# Mutations in a minibinder against a Lewinellaceae rhodanese domain-containing protein

The starting design is a helical minibinder of 64 residues that rests its second and third helices against a rhodanese domain-containing protein from Lewinellaceae. All structures and binding effects described here are computed predictions, and none has been measured.

Target sequence: MSISLLRSAGFCLLMLAGVSCQSQPVPKELATSYSPLNEKLARTISADEYAISPTTAQGLDAPIYLDARETEEYQVSHLPGAVMIGYDRPNYKLLDGFAQDRPVVVYCTIGYRSERIAKKLRERGFEKVYNLYGSIYAWSLAGLPLEDAKGQPTERVHTYNKKWGSYLPESVEKVY

Starting binder sequence: METMKEQIERILRFAERQEAAGDKSFYVDNIIFLARMLLEDGDVDAIDLRILRRKLRRYFEENQ

This is the structural model for those sequences.
């Protein structure tokens, strides 16, 4: 099985025990400040070379932010300047005018939908396409700005329901 | 009498059968993910069920 292939020599020191390594913690460079979210992320999305933190995303040169959520979610809040690509029927035409080497950061709620959109974009020839690890949840926890439907600052985050809101601390203003 | 959880479970199984039958669309994938997410994390309510029913309706509309 090639699951022990994470490049670093840190292959499962249990290796030797092997089995317990399947559920790896979130790498520190991707971890959020909220452990319940980190635990959910570790079992939901990949921490591969295409996963980036909000801090790393802000360091990219003129990135395009793509929102892989639905209109209702986007209208509550979104990353500044983000454009909706959607998920059920992705609007790939949004990218027709952009160079394929321009950085693209795809996000959704925590990273599941956006991971798949990012992979599709890479298959379409885009070279620098990343999944925002923890997505709008991680972005909000990092204290980074969000916009509402009118382009005005907001701290609100769409969370689907009370249960999904539990992956953000009570200090975050949640809408569902 | 079927609970809301049981209704979500039935929607999940339907979507899983479509995936197994070769439907690789993001519609099917999204229904499966959302249903599993709702079932995994606690009690479900009428809002959760309405969200899934709307997605299922749109699936049928897009695949007609």
């Amino acid at each position: 099985m090639s699951i022990s292939l994470l490049r670093s020599a840190g292959f499962c020191l249990l290796m030797l025990a092997g089995v317990s390594c399947q559920s790896q913690p979130v790498p520190k460079e991707l971890a959020t400040s909220y452990s319940p979210l980190n635990e959910k992320l570790a079992r939901t999305i990949s921490a591969d070379e295409y996963a980036i933190s909000p801090t790393t995303a802000q360091g990219l040169d003129a990135p395009i932010y793509l929102d892989a959520r639905e209109t209702e979610e986007y209208q509550v809040s979104h990353l500044p300047g983000a454009v909706m690509i959607g998920y059920d029927r992705p609007n790939y035409k949004l990218l027709d005018g952009f160079a394929q080497d321009r950085p693209v950061v795809v996000y959704c709620t925590i990273g599941y939908r956006s991971e798949r959109i990012a992979k599709k974009l890479r298959e379409r020839g885009f070279e620098k396409v990343y999944n925002l690890y923890g997505s709008i949840y991680a972005w909000s926890l990092a204290g980074l700005p969000l916009e509402d439907a009118k382009g005005q600052p907001t701290e609100r985050v769409h969370t689907y329901n009370k249960k999904w809101g539990s992956y953000l601390p009570e200090s975050v203003e949640k809408v569902y | 009498m079927e609970t809301m959880k049981e209704q979500i479970e039935r929607i999940l199984r339907f979507a899983e059968r479509q995936e197994a039958a070769g439907d690789k669309s993001f519609y099917v994938d999204n229904i499966i993910f959302l249903a599993r997410m709702l079932l995994e994390d606690g009690d479900v309510d009428a809002i959760d069920l309405r969200i899934l029913r709307r997605k299922l309706r749109r699936y049928f509309e897009e695949n007609q």

On binder helix 2, F26, Y27, D29 and N30 gather around the target's Y87 to P90 loop and nearby Y112 and R116. Binder F33 lies against target T44 and Y112, binder L34 and M37 cover the aromatic patch of target Y160 and W164, and binder E40 pairs with target K40 and R43. Helix 3 contributes mainly salt bridges, to target E70, E72, D88, R89 and K163.

Each variant is made from the best design so far, called the baseline, and compared with it. All mutations are in the binder.

## D29->Y

What happens when tyrosine replaces this helix 2 aspartate?

Computed binding goes down, so D29 stays. The aspartate hydrogen bonds to target Y87 and Y112 and forms a salt bridge with target R116. The variant cannot be placed reliably on the target, but a large neutral ring probably makes a poor substitute for a compact carboxylate.

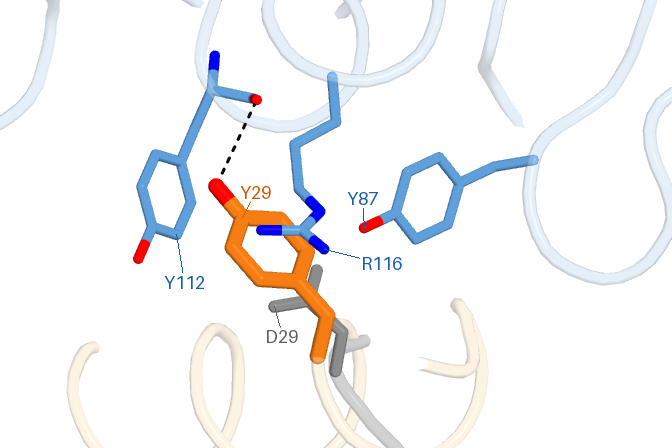
D29->Y beside target Y87, Y112 and R116, with the old side chain in gray, the new one in orange and target residues in blue. Only one of the repeated predictions is pictured each time, with dashes for its possible hydrogen bonds; the text follows the consensus of the predictions, so the two can differ.

## R54->A

Does it matter if this helix 3 arginine is cut back to alanine?

Predicted affinity is about the same, and the baseline stands. The salt bridge to target E72 disappears and alanine finds no lasting partner, while binder F33 gains contact with target W164. The bridge seems to add little, as is common for ion pairs open to water.

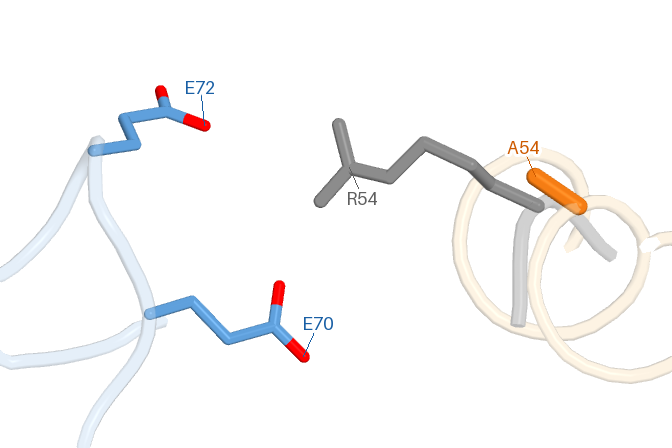
R54->A with target E70 and E72.

## L38->E

How does the design respond to a negative charge in place of this helix 2 leucine?

It is predicted to bind far better and becomes the baseline. Leucine only grazes target N161 and W164. Glutamate hydrogen bonds to target N161 and holds target K163 through a salt bridge and a backbone hydrogen bond, and binder F33 also reaches target W164. The likely benefit is that an underused hydrophobic position now complements the lysine's charge.

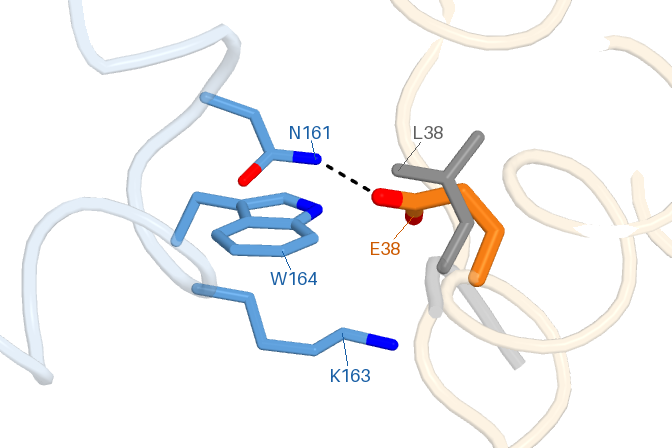
L38->E with target N161, K163 and W164.

## I47->W

What does tryptophan do at this helix 3 position?

It is expected to hurt badly and is not kept. Isoleucine just brushes target Y160, whereas tryptophan lies against target N161 and Y176. Those contacts do not explain the loss, though the bulky ring may disturb how its neighbors sit.

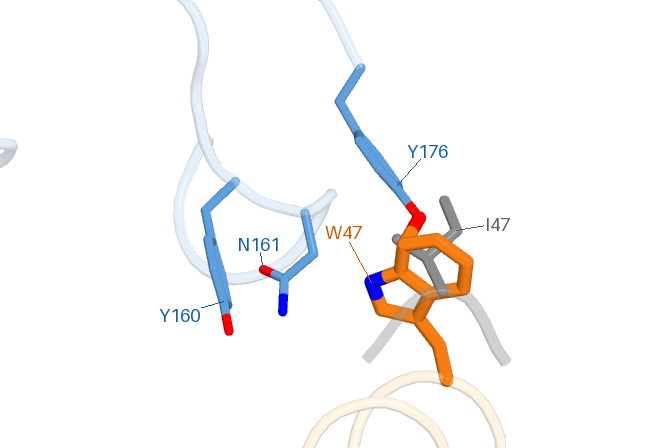
I47->W with target Y160, N161 and Y176.

## M37->N and F60->K

What follows when asparagine and lysine replace these hydrophobic residues?

Predicted affinity is higher, and both mutations enter the baseline. On helix 2, M37 rests against target K40 and W164; asparagine keeps the tryptophan contact and hydrogen bonds to the lysine. Position 60, on helix 3, has no persistent target contact before or after. Because the mutations arrive together, neither can be credited alone.

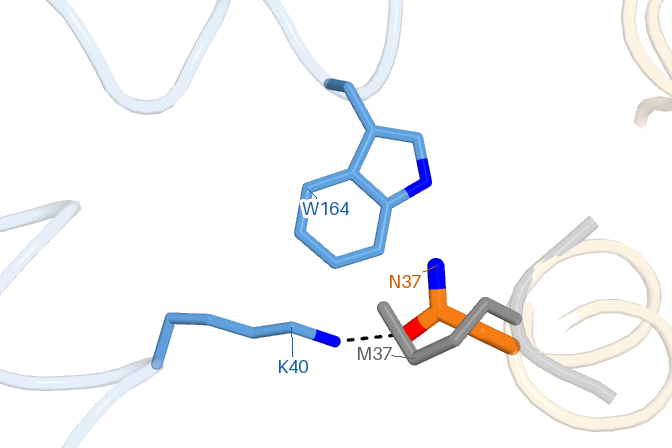
M37->N with target K40 and W164.

## I47->K

How does lysine compare with isoleucine at position 47?

Computed binding hardly moves, so I47 remains. In this baseline isoleucine touches target Y176, while lysine leans on target Y160 instead, and binder D29 regains its salt bridge to target R116. Tolerance of a flexible, charged chain suggests that tryptophan's problem is its rigid bulk.

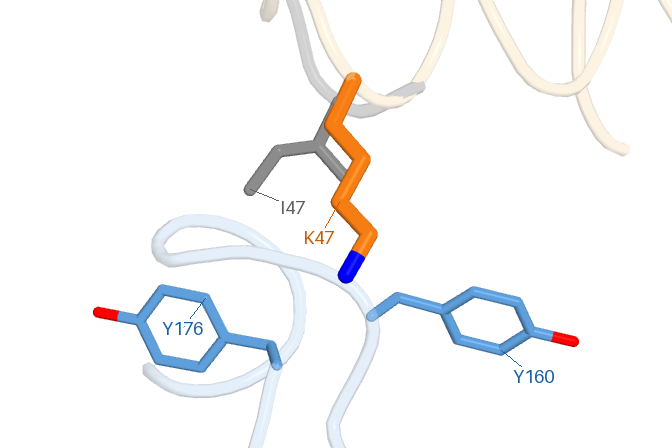
I47->K with target Y160 and Y176.

## D29->E and F33->V

What is the effect of a longer acid at 29 together with a smaller hydrophobic residue at 33?

The variant is expected to be a much weaker binder and is set aside. In the baseline, D29 hydrogen bonds to target Y87 and Y112, and F33 fits against target T44, Y112 and W164. No dependable bound arrangement emerges for the variant. Glutamate may overshoot its partners and valine may leave a gap, but their effects cannot be separated.

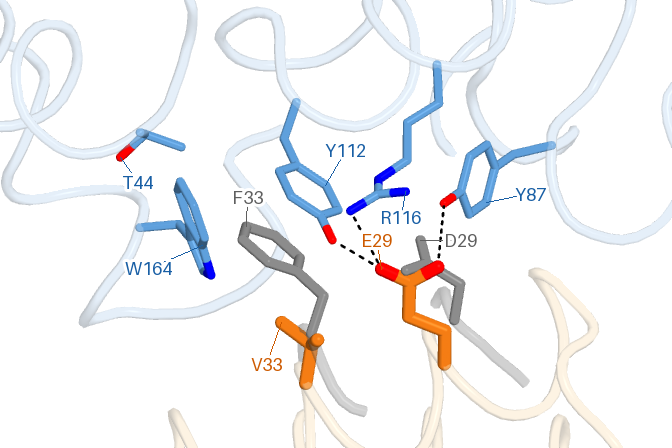
D29->E and F33->V with target T44, Y87, Y112, R116 and W164.

## D45->Y

What if tyrosine replaces this aspartate in the loop between helices 2 and 3?

The design is predicted to bind worse, and D45 is retained. Aspartate sits against target N161, while tyrosine spreads across target N161, K162 and K163. The wider contact apparently fails to make up for removing a small acid near lysines.

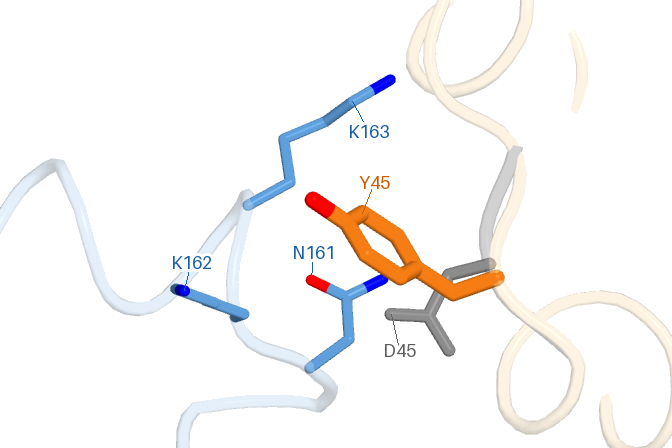
D45->Y with target N161, K162 and K163.

## D29->Y and D48->H

How does tyrosine at 29 fare alongside histidine at 48, on helix 3?

Predicted affinity is far lower, and neither mutation is kept. The baseline uses D29 to hydrogen bond with target Y87 and Y112, and D48 with target N161. The variant's placement is too uncertain to assign new contacts. D29->Y is already unfavorable alone in the starting design, so histidine's share is unclear.

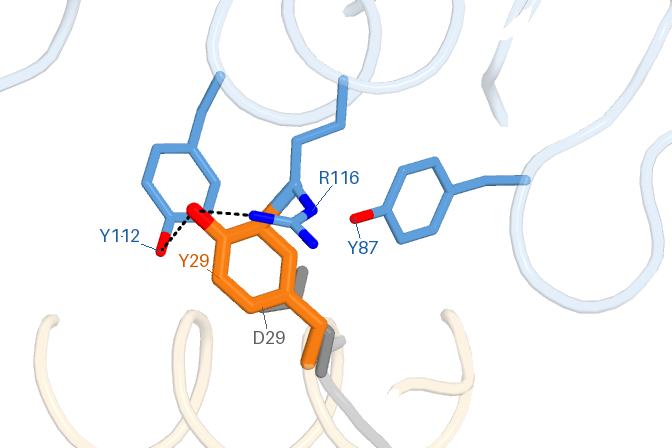
D29->Y with target Y87, Y112 and R116.

## F33->P

What comes of putting proline at this position in helix 2?

Computed binding goes down sharply, leaving the baseline as it is. The ring that meets target T44, Y112 and W164 is gone, and the variant has no well-defined position on the target. Proline also lacks the backbone NH that a helix uses for hydrogen bonding, so it may distort this stretch.

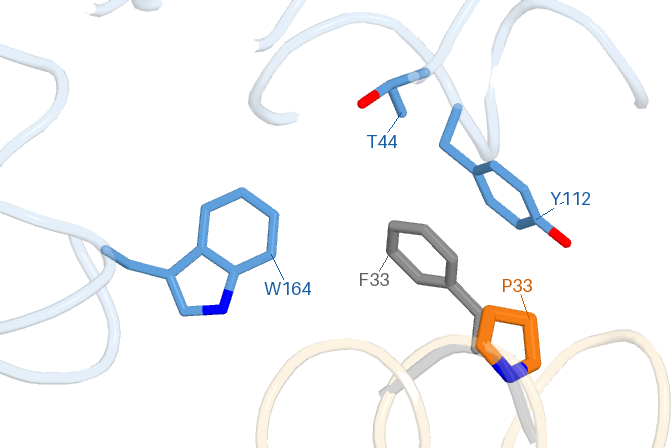
F33->P, with the variant laid onto the earlier design's pose, beside target T44, Y112 and W164.

## D48->M

What does methionine do in place of this helix 3 aspartate?

It is expected to help, and it joins the baseline. Position 48 trades a hydrogen bond to target N161 for contact with target Y160. Binder L34 now meets that tyrosine too, and binder D45 takes up a hydrogen bond to target N161. A flexible nonpolar chain plausibly suits the aromatic surface, while the binder loop keeps the asparagine paired.

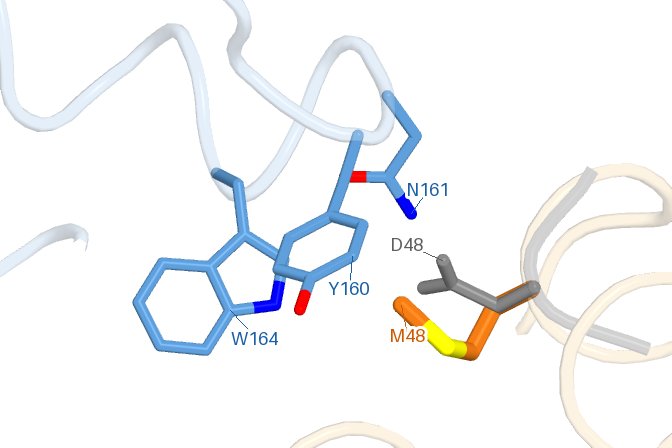
D48->M with target Y160, N161 and W164.

## E38->W and E62->D

What happens when one glutamate becomes tryptophan and the other shortens to aspartate?

This variant is expected to be a weaker binder and is dropped. Tryptophan lies against target Y160 and W164 but gives up E38's salt bridge and backbone hydrogen bond to target K163. Binder D41 and D43 lose their polar links to that lysine as well, and binder D45 loses its packing against target N161. D62 preserves the salt bridge to target R89, so position 38 is the likelier cause, although it is not isolated here.

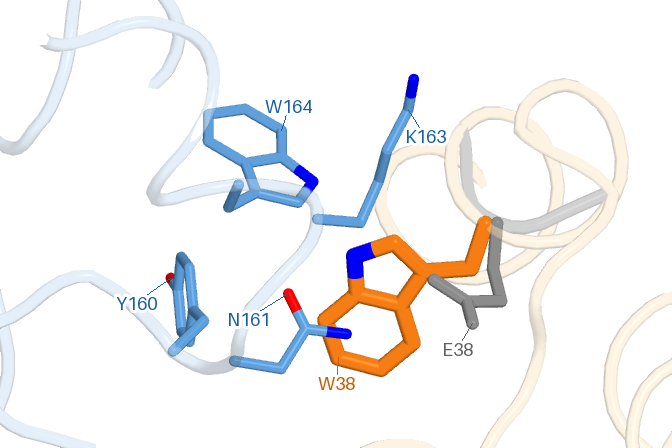
E38->W with target Y160, N161, K163 and W164.

## D45->H

How does histidine serve at loop position 45?

Predicted affinity is lower, so the aspartate stays. Histidine touches target N161 and K163 but lacks D45's hydrogen bond to the asparagine, and binder L34 loses contact with target Y160. As with tyrosine, a ring seems to suit this spot less well than a small acid.

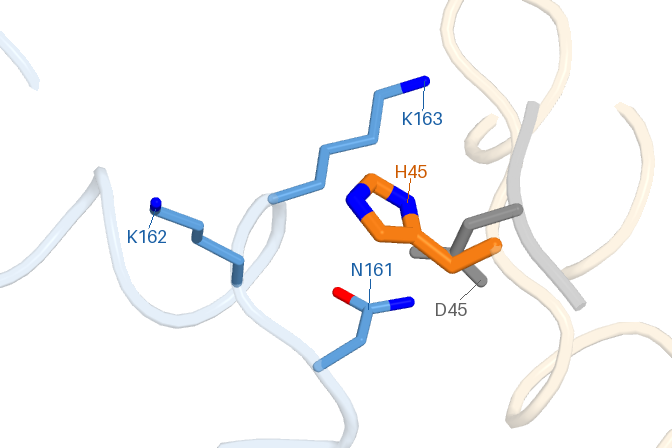
D45->H with target N161, K162 and K163.

## D29->V

What does a small nonpolar side chain do at position 29?

It is expected to hurt, and the baseline keeps D29. Valine still touches target Y112 but cannot hydrogen bond to target Y87 and Y112 or pair with target R116. A new salt bridge from binder R58 to target E70 does not appear to compensate. With both valine and tyrosine disfavored, the carboxylate's chemistry probably matters beyond its size.

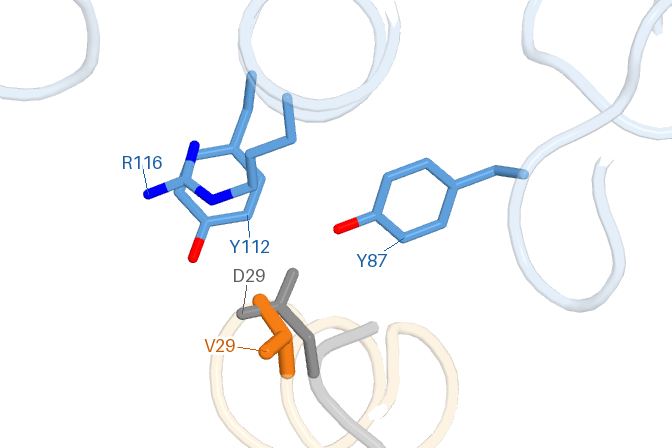
D29->V with target Y87, Y112 and R116.

## I51->L and E62->D

What results from leucine at 51 and aspartate at 62, both on helix 3?

Computed binding is essentially level, and the pair is not adopted. Leucine meets target Y160 as isoleucine does, and aspartate maintains the salt bridge to target R89, though binder L34 slips off target Y160. This tolerance further points to E38->W as the source of the earlier loss.

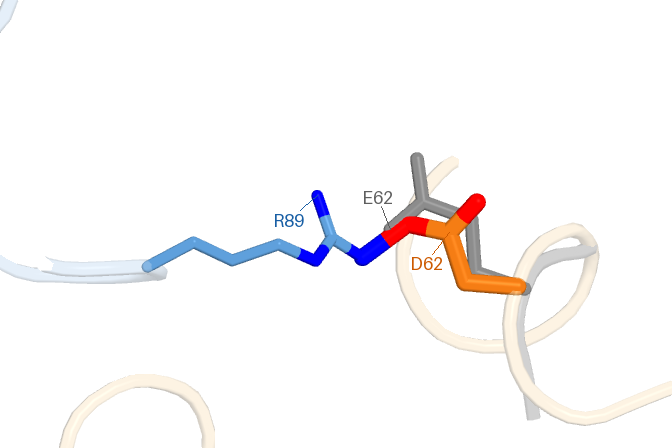
E62->D with target R89.

## Y27->L and F33->Y

How does helix 2 fare with leucine at 27 and tyrosine at 33?

The variant is predicted to bind about as well as the baseline, which stays in place. Leucine keeps Y27's contact with target D88 but not with target R89. Tyrosine at 33 covers target T44, Y112 and W164 just as phenylalanine does, suggesting that the aromatic ring is the useful feature.

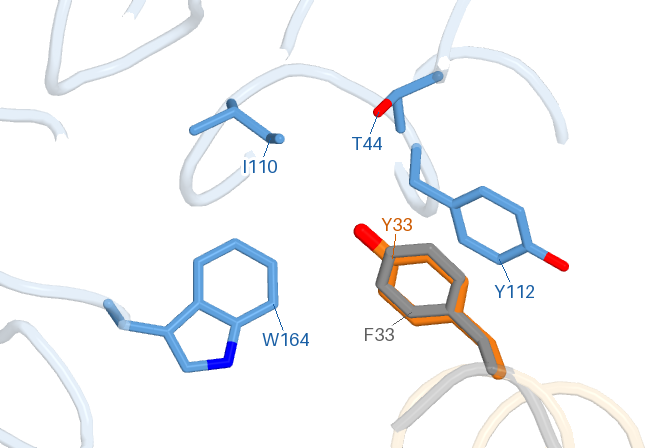
F33->Y with target T44, I110, Y112 and W164.

## N37->T

What changes when threonine takes the place of asparagine at 37?

Predicted affinity holds roughly steady, and N37 is kept. Threonine remains against target W164 without the hydrogen bond to target K40. That bond therefore seems dispensable and is a doubtful explanation for the gain from M37->N with F60->K.

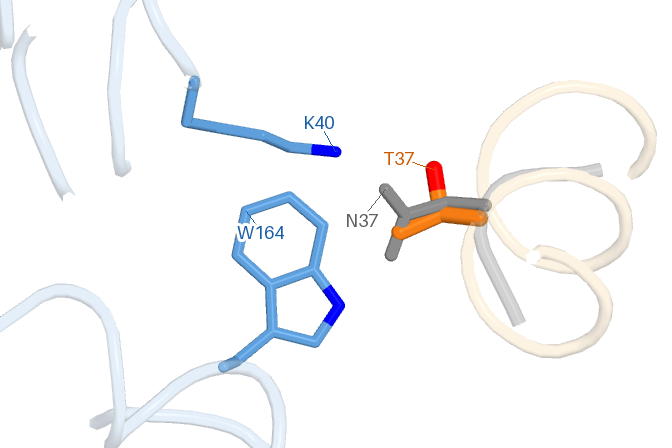
N37->T with target K40 and W164.

## The best design: M37->N, L38->E, D48->M and F60->K

The highest-ranked design carries these four mutations. It is predicted to bind far better than the starting design, and its interface is modelled with confidence.

Final binder sequence: METMKEQIERILRFAERQEAAGDKSFYVDNIIFLARNELEDGDVDAIMLRILRRKLRRYKEENQ

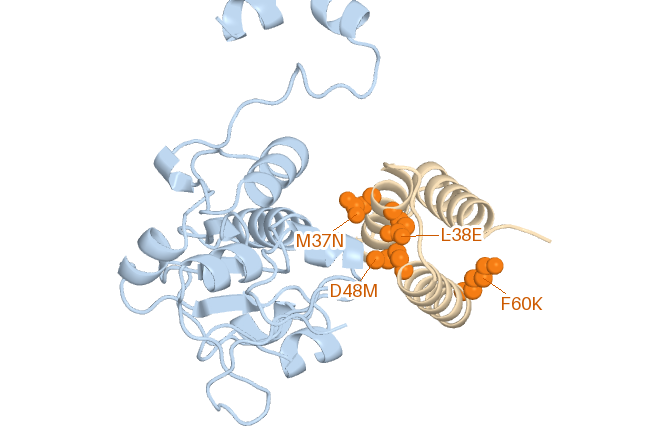
The whole final complex, with the target in pale blue, the binder in pale orange and the side chains that differ from the start as orange spheres.

## What this target wants from a binder

The predictions favor an interface carried by binder helix 2. They call for aspartate at 29 facing target Y87, Y112 and R116, an aromatic ring at 33 against target T44, Y112 and W164, and glutamate at 38 to engage target K163. Beyond that helix, they prefer a small acid at binder position 45 beside target N161, and methionine at 48, joining binder L34 and I51 around target Y160.

There is more freedom at binder positions 27, 37, 51, 54 and 62, each of which accepts a substitution with little change in computed binding, and position 47 accepts lysine. The predictions argue against replacing D29, putting proline at 33, or introducing rings at 45, 47 and probably 38. Near the target's Y160 to W164 stretch, matching charge and polarity appears to count for more than covering extra surface.